# Shaping a nanobody against L-rhamnose mutarotase

The target, L-rhamnose mutarotase from an Acidimicrobiaceae bacterium: MDYGCLTFRLRAGREEEYKRRHTEVWAELEEALRNEGFKKDAVFIAGRQVVVYLEHPDDVRRGLERIAEMDVSKRWSEYFSDLMLEEPVEAELVWRLT

The starting nanobody, numbered sequentially rather than by an antibody scheme: QVQLQESGGGLVQPGGSLRLSCAASGFTVKDRRNGWFRQAPGKEREFVAASNTIYGSTNYADSVKGRFTISTDNAKNTVYLQMNSLNSGDTAVYYCAAGSYLLFGSTAPEDFKYWGQGTQVTVSS

Co-folded model of the target and the binder:
């Protein structure tokens, strides 16, 4: 199992809108993530900080690269870009309990 | 099918300016993370700048910050690098590159999938 973590900050005052938009994640995007083999895709928010946690049985980066070529992924990313203060960055895995 | 073509390199005096262009075909620059890298003789290819139009962000290497500006012209499907206040340390082959917009923050050449042929920039001593 490979692990991934992305993090970024929201623009001030956009926290509730961010959560509201996630109440209806597009079915086409969910299907794309499942078809690529992602086992987990969980979005956390703490104040203005967002953390996206990912699990893929093989390679999270390769899975994200394949997703990125899909139109639905680009549309989803554009849909949220107005709420984001900064582009996401990858967090480094430093420890895990096995 | 994807092609990146750099132009605008050449010989320039210290303190001078130069504008590099990168014409793209086979993809739309606004859908990618577009970057510039450079390689001086005997050195590894190093990150210079990147632009991510999906997220409206730019990144610069510390050595060029404040002197270089990356930009895009979506109508011409072209990426630019405006280089000001050039010095001898900027002498290198400059490469245009493109990668996934989802691998943001990365400055690693291996994360950029598509590359141009390079254009020489020489700052005279």
């Amino acid at each position: 199992m490979d692990y991934g973590c992305l993090t970024f900050r929201l623009r001030a005052g956009r926290e509730e809108e961010y959560k509201r938009r996630h109440t209806e994640v597009w079915a086409e995007l969910e299907e794309a993530l499942r078809n690529e083999g992602f086992k987990k895709d969980a979005v956390f928010i703490a104040g203005r900080q967002v953390v996206v946690y990912l699990e893929h049985p093989d390679d999270v980066r390769r899975g994200l690269e394949r997703i990125a070529e899909m139109d639905v992924s680009k549309r989803w990313s554009e849909y949220f870009s107005d709420l984001m203060l900064e582009e996401p960055v990858e967090a480094e895995l430093v420890w895990r309990l096995t | 099918q994807v092609q990146l073509q750099e132009s605008g390199g050449g010989l320039v005096q210290p303190g001078g300016s130069l504008r590099l262009s990168c014409a793209a075909s086979g993809f739309t620059v606004k859908d990618r993370r577009n970057g510039w890298f450079r390689q001086a003789p005997g050195k590894e290819r190093e990150f210079v700048a990147a632009s991510n139009t999906i997220y409206g962000s730019t990144n610069y290497a510390d050595s060029v910050k404040g002197r270089f500006t990356i930009s895009t012209d979506n109508a011409k499907n072209t990426v630019y690098l405006q280089m000001n206040s050039l010095n001898s340390g900027d002498t290198a082959v400059y490469y245009c590159a493109a990668g996934s917009y989802l691998l943001f923050g990365s400055t690693a050449p291996e994360d950029f999938k598509y590359w141009g042929q390079g254009t020489q920039v020489t700052v005279s001593s």

All structures and binding outcomes here were computed predictions, and none was measured in the laboratory.

## The CDR loops and the target's helices

The first design made F104Y+D111G in CDR3 of the starting nanobody, the initial reference. Phe104 had rested against the target's Leu6, Glu87 and Pro88, and Asp111 had formed a salt bridge with its Arg61. Following these substitutions, predicted binding was greatly reduced, and both were discarded. No reliable pose emerged, so the added hydroxyl and the lost charge remained only suspects.

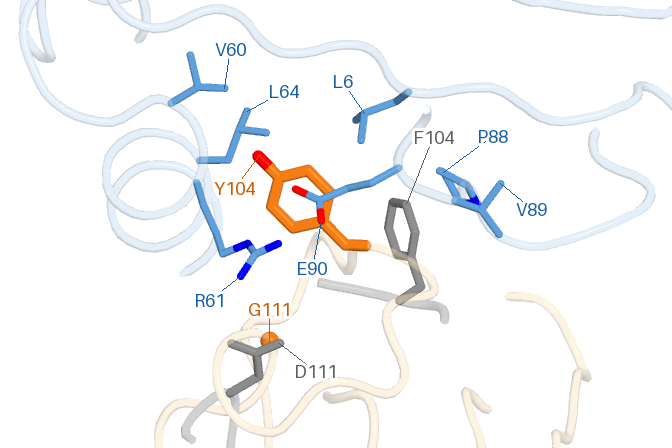
F104Y+D111G near target Leu6, Arg61 and Pro88, with old side chains gray, new ones orange and target residues blue. Here and below, any dashes link polar atoms that lie close in one sampled model; the text goes by what most predictions agree on, which may be fewer bonds.

D31R+R32N+Y101H spanned CDR1 and CDR3. Asp31 had touched target Lys74, and Arg32 had paired with target Glu69. Tyr101 had lain against the target's Ala68, Lys74 and Ser77, hydrogen bonding to Ser73 and to the backbone of Ser73 and Lys74. This variant's modelled binding fell far below the reference. Its placement was too uncertain to show which substitution mattered.

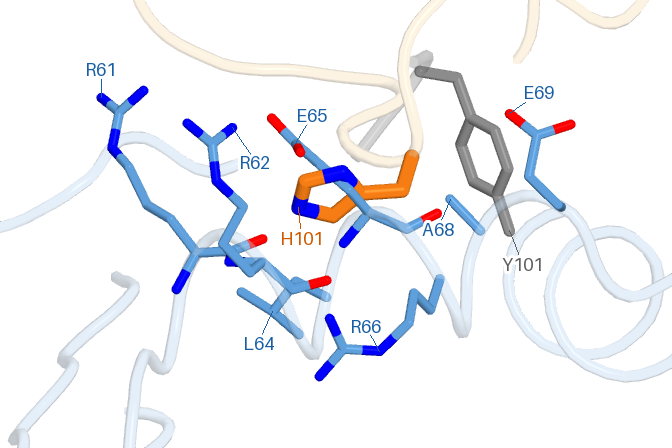
Y101H, overlaid on the earlier pose, near target Glu65, Ala68 and Glu69.

I54L changed a CDR2 residue that had touched target Ser77. According to the prediction, it made the binder worse at holding the target. Leu54 reached both Ser77 and Glu78, so the contacts did not explain the decline.

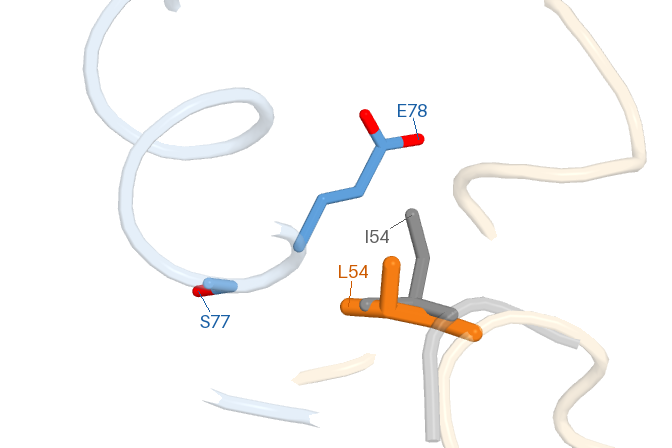
I54L beside target Ser77 and Glu78.

R33F+L103Y+D111S replaced Arg33, which had grazed target Glu87, Leu103, which had leaned on target Arg61 and Glu65, and Asp111, the charged partner of Arg61. It would seem that this left predicted affinity much lower. The complex could not be modelled with confidence, leaving the cause open.

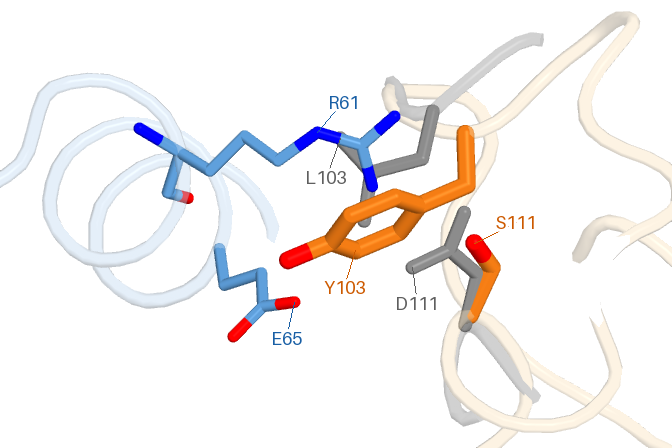
L103Y+D111S, overlaid on the earlier pose, with target Arg61 and Glu65.

Y101Q+L102M+D111N altered the hydrogen-bonding Tyr101, the salt-bridging Asp111, and Leu102, which had sat against target Leu64 and Ala68. Computationally, this binder bound very unfavorably compared with the reference. It found no dependable pose, perhaps because an aromatic ring and a charge were removed together.

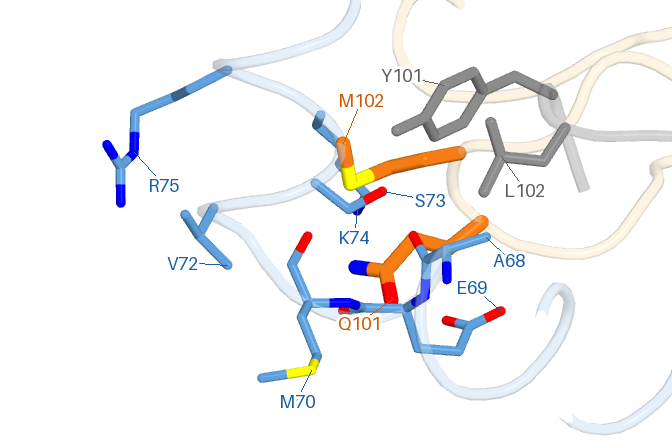
Y101Q+L102M, overlaid on the earlier pose, near target Ala68, Ser73 and Lys74.

S100E+L103A+D111Y changed Ser100, which had only brushed target Ala68, and both binder residues that met target Arg61. The predicted effect on binding was strongly unfavorable, and the starting nanobody remained the reference. Again there were no trustworthy contacts to read. Every design that replaced Asp111 had fared badly, but always with other substitutions present.

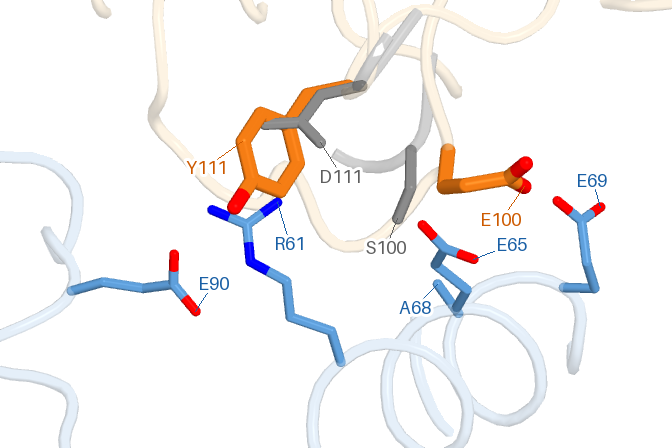
S100E+D111Y, overlaid on the earlier pose, near target Arg61, Glu65 and Ala68.

## Around target Glu78 and Glu87

D31Y replaced the CDR1 aspartate that had touched target Lys74 while lying close to the like charge of target Glu78. Following D31Y, predicted binding was enhanced, and this design became the reference. Tyr31 lay against both residues and hydrogen bonded to Glu78, probably turning a repulsion into an attraction. Meanwhile, target Glu87 lost a hydrogen bond with binder Asn52 and gained one with the backbone of binder Gly105.

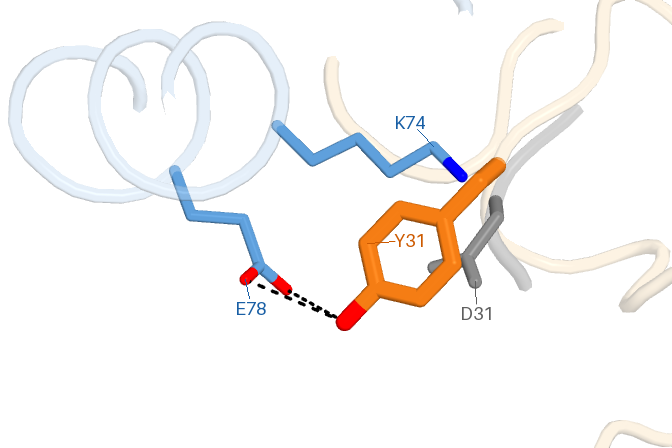
D31Y with target Lys74 and Glu78.

K30R+Y101P+G105R changed Lys30, which had paired with target Glu78, Tyr101 beside target Ser73, and Gly105 at target Glu87. The variant's computed binding greatly underperformed the reference. Arg30 kept the salt bridge, and Arg105 added contacts from target Glu86 to Val89. Pro101, however, merely touched target Ala68 and Glu69. Losing the tyrosine's hydrogen bonds was a plausible cause, though not an isolated one.

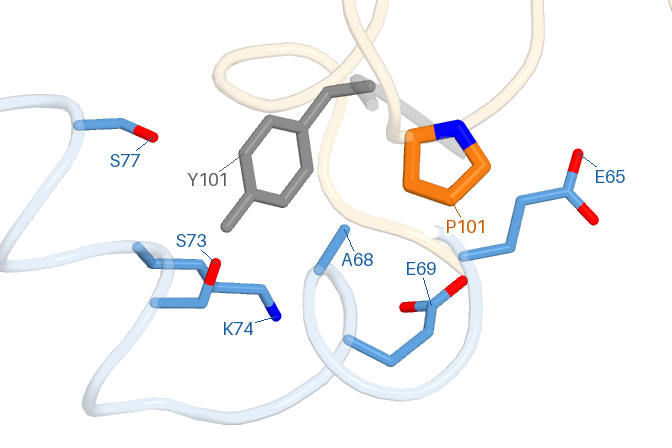
Y101P near target Ala68, Glu69, Ser73 and Lys74.

I54L was then made in the Tyr31 background, where Ile54 had contacted target Ser77 and Glu78. According to the prediction, the binder became much worse at holding the target. Leu54 kept both contacts, but binder Tyr101 lost its packing against target Lys74 and its bonds to the target backbone. The altered branching may have disturbed how the neighboring loop was seated.

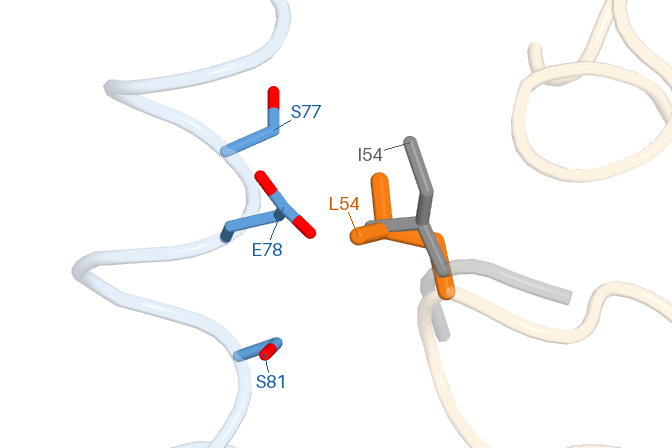
I54L with target Ser77, Glu78 and Ser81.

I54L+G105R combined the same substitution with replacement of the glycine whose backbone had bonded to target Glu87. The pair appeared to leave predicted affinity higher, and both were carried into the new reference. Leu54 touched the same residues as isoleucine. Arg105 kept the glycine's bond, added bonds to the backbone of target Glu87 and Pro88, and lay along Glu87 and Val89, while binder Asn52 regained Glu87. Since I54L alone had been harmful, the gain pointed to Arg105, whose long side chain probably secured this acidic loop.

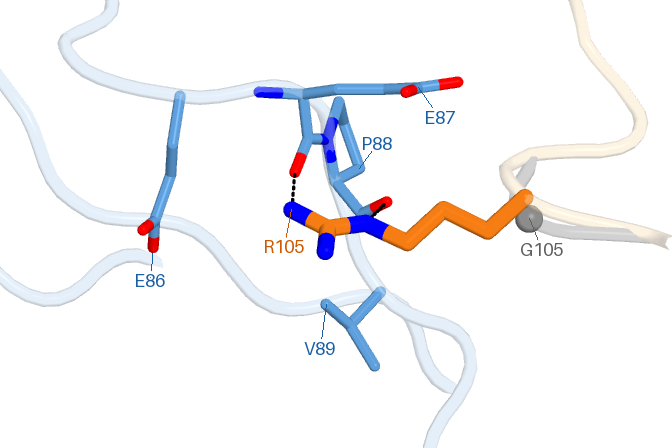
G105R beside target Glu86, Glu87, Pro88 and Val89.

## CDR3 and the surface from target Glu65 to Glu78

Y101R+A108K replaced the tyrosine lodged among target Ala68, Ser73, Lys74 and Ser77, and an alanine with no lasting target contact. Computationally, this binder bound unfavorably compared with the reference. Arg101 hydrogen bonded to Ser73, Ser77 and the backbone of Ala68 and Ser73, while Lys108 stayed free. Binder Asn52, Tyr55 and Arg105 each lost a contact with target Glu87 or Pro88, suggesting a cost elsewhere in the interface.

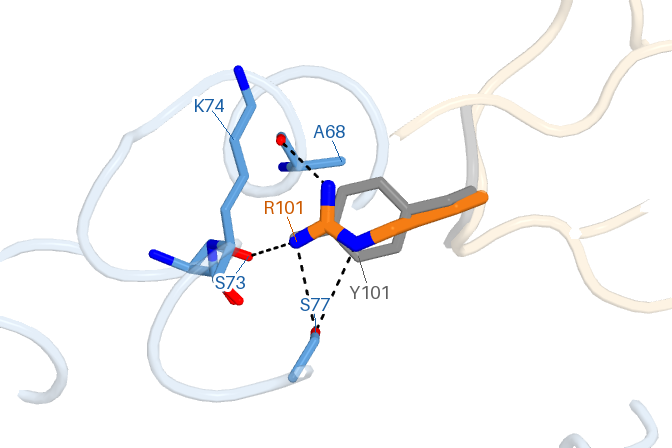
Y101R among target Ala68, Ser73, Lys74 and Ser77.

Y101R alone removed the same tyrosine. Its predicted effect was unfavorable. Arg101 made the same bonds as in the preceding design, but binder Asn52 let go of target Glu87, and binder Ser100 of target Glu65. In this background, arginine seemed to fit locally at the expense of other contacts.

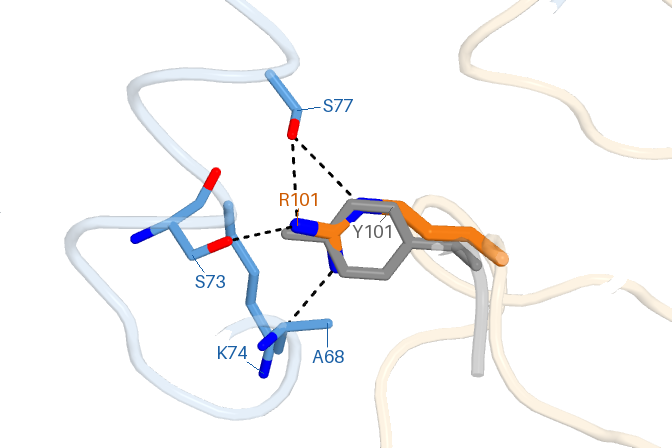
Y101R with target Ala68, Ser73, Lys74 and Ser77.

T28D+Y101R joined that substitution to one at Thr28, a CDR1 residue without a stable target partner. Following the pair, modelled binding was sharply reduced. Asp28 found no partner either, Arg101 lacked its bond to the backbone of target Ser73, and binder Arg105 lost its bonds to the target backbone. Binder Asp111 also lost a salt bridge with target Arg62. Extra negative charge may have been unwelcome against so acidic a surface.

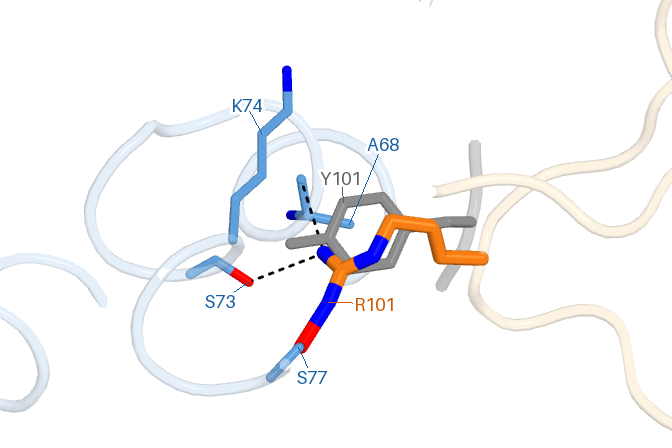
Y101R near target Ala68, Ser73, Lys74 and Ser77.

S100N+R105H+K113Y changed Ser100, which had touched target Glu65, Arg105 on the target's Glu87 loop, and the unengaged Lys113. This variant's predicted binding fell far short of the reference. Asn100 and Tyr113 both hydrogen bonded to Glu65, but His105 lacked the arginine's bonds with Glu87, and the bridge from binder Asp111 to target Arg62 disappeared. The new bonds apparently did not repay those losses.

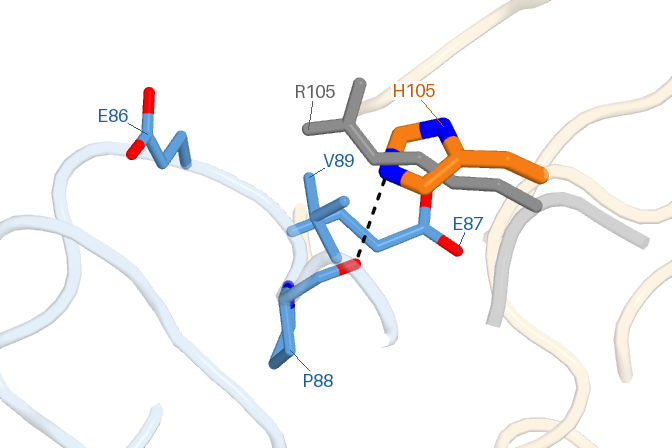
R105H beside target Glu86, Glu87, Pro88 and Val89.

R33M+Y101W+L103A replaced Arg33, by then salt-bridged to target Glu87, Tyr101 at target Ser73, and Leu103 on target Arg61 and Glu65. According to the prediction, the binder held the target far less well. The pose shifted, with Trp101 moving to target Leu6, Leu64, Ala68 and Pro88. Met33 scarcely reached Glu87, and Ala103 made no lasting contact. The bulkier ring and the lost anchors could each have contributed.

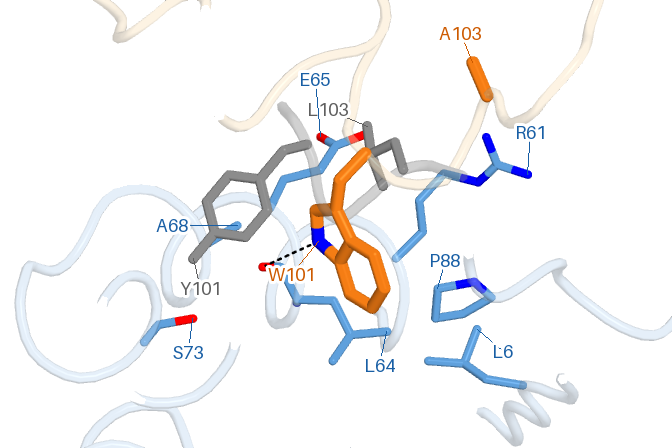
Y101W+L103A near target Leu6, Arg61, Leu64, Ala68 and Pro88.

K30Y+Y101R+A108K replaced the lysine paired with target Glu78, along with Tyr101 at target Ser73 and the unengaged Ala108. It would seem that this left computed affinity higher, and all three substitutions entered the reference. Tyr30 both packed against and hydrogen bonded to Glu78. Arg101 made its familiar bonds, Lys108 remained free, and binder Tyr55 gained a bond to target Ser77. Y101R+A108K had lost to the same reference, so K30Y made the difference, perhaps because its ring covered Glu78 more fully than lysine had.

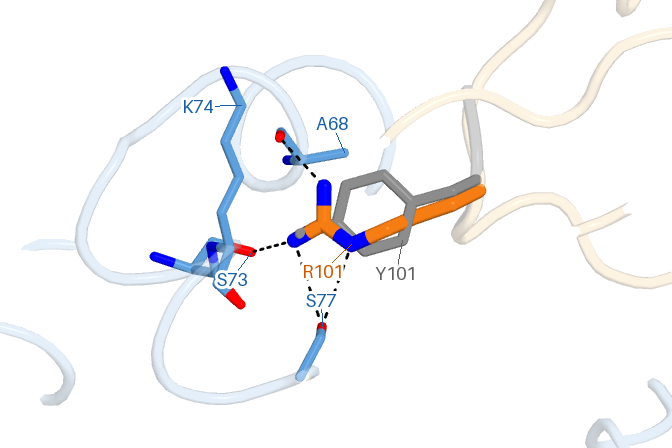
Y101R facing target Ala68, Ser73, Lys74 and Ser77.

## Target Glu69 and the patch at Leu6

R32Y+T53M changed Arg32, the salt-bridge partner of target Glu69, and Thr53, which had no persistent target contact. Computationally, this binder bound less favorably than the reference. Tyr32 offered Glu69 only a hydrogen bond, Met53 stayed unengaged, and binder Arg105 lost bonds with target Glu87 and Pro88. The missing charge pair was a likely contributor, though the two substitutions were not separated.

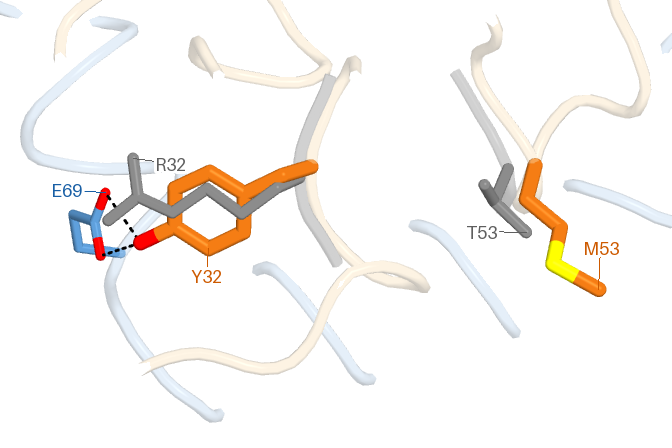
R32Y+T53M with target Glu69.

E110S removed a CDR3 charge that had no steady partner on the target. It had essentially no predicted effect on binding, and the reference was retained. Ser110 did not engage the target either, as expected of a position outside the interface.

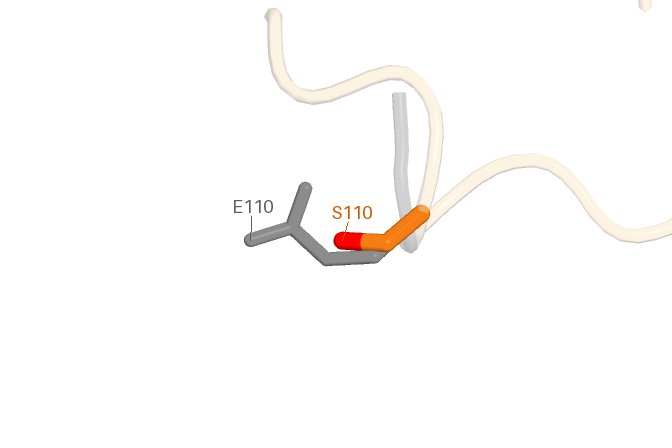
E110S, with no target residue near enough to be drawn.

F104P replaced the ring that had rested on target Leu6, Glu87 and Pro88. Following F104P, predicted binding was greatly reduced. Pro104 touched target Arg61 and Glu90 instead, and binder Leu102 lost target Leu64. Proline probably both vacated the largely nonpolar patch and reshaped CDR3.

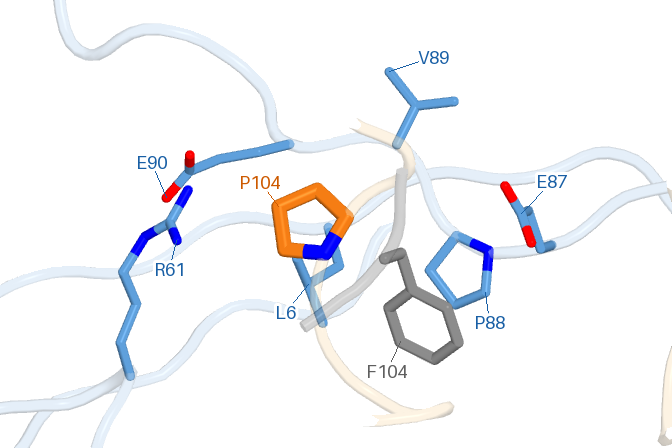
F104P near target Leu6, Arg61, Glu87, Pro88 and Glu90.

## The whole interface

The best design carried K30Y+D31Y+I54L+Y101R+G105R+A108K and was predicted to bind far better than the starting nanobody, with a confidently modelled interface.

Its sequence: QVQLQESGGGLVQPGGSLRLSCAASGFTVYYRRNGWFRQAPGKEREFVAASNTLYGSTNYADSVKGRFTISTDNAKNTVYLQMNSLNSGDTAVYYCAAGSRLLFRSTKPEDFKYWGQGTQVTVSS

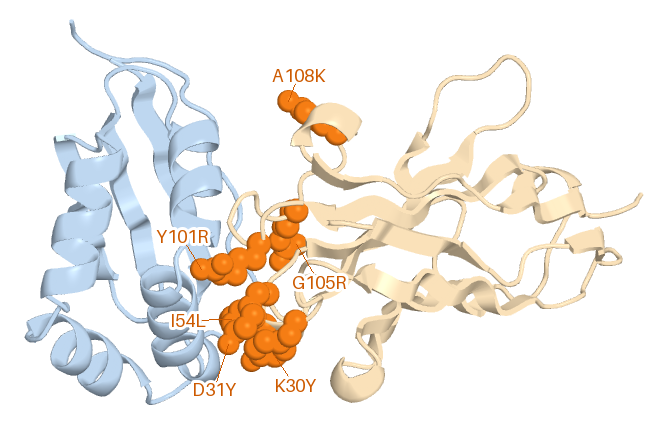
The final complex, with the target pale blue, the binder pale orange and side chains that differ from the start as orange spheres.

The predictions favored tyrosines at binder positions 30 and 31, packing against and bonding to target Glu78, and arginine at 105 along the target's Glu87 loop. They also favored keeping Phe104 on target Leu6 and Pro88. Less directly, combined substitutions supported keeping nonpolar Leu102 and Leu103 against the target helix, and the salt bridges from binder Arg32, Arg33 and Asp111 to target Glu69, Glu87 and Arg61, respectively.

Binder position 101 suited a long side chain able to hydrogen bond around target Ser73, either tyrosine or, in company with Tyr30, arginine. Leu54 likewise appeared in improved designs only alongside Arg105, and neither I54L nor Y101R helped alone. The predictions argued against proline in the contacting part of CDR3, against an acidic side chain facing target Glu78, and against treating extra contacts as a gain when established ones were lost.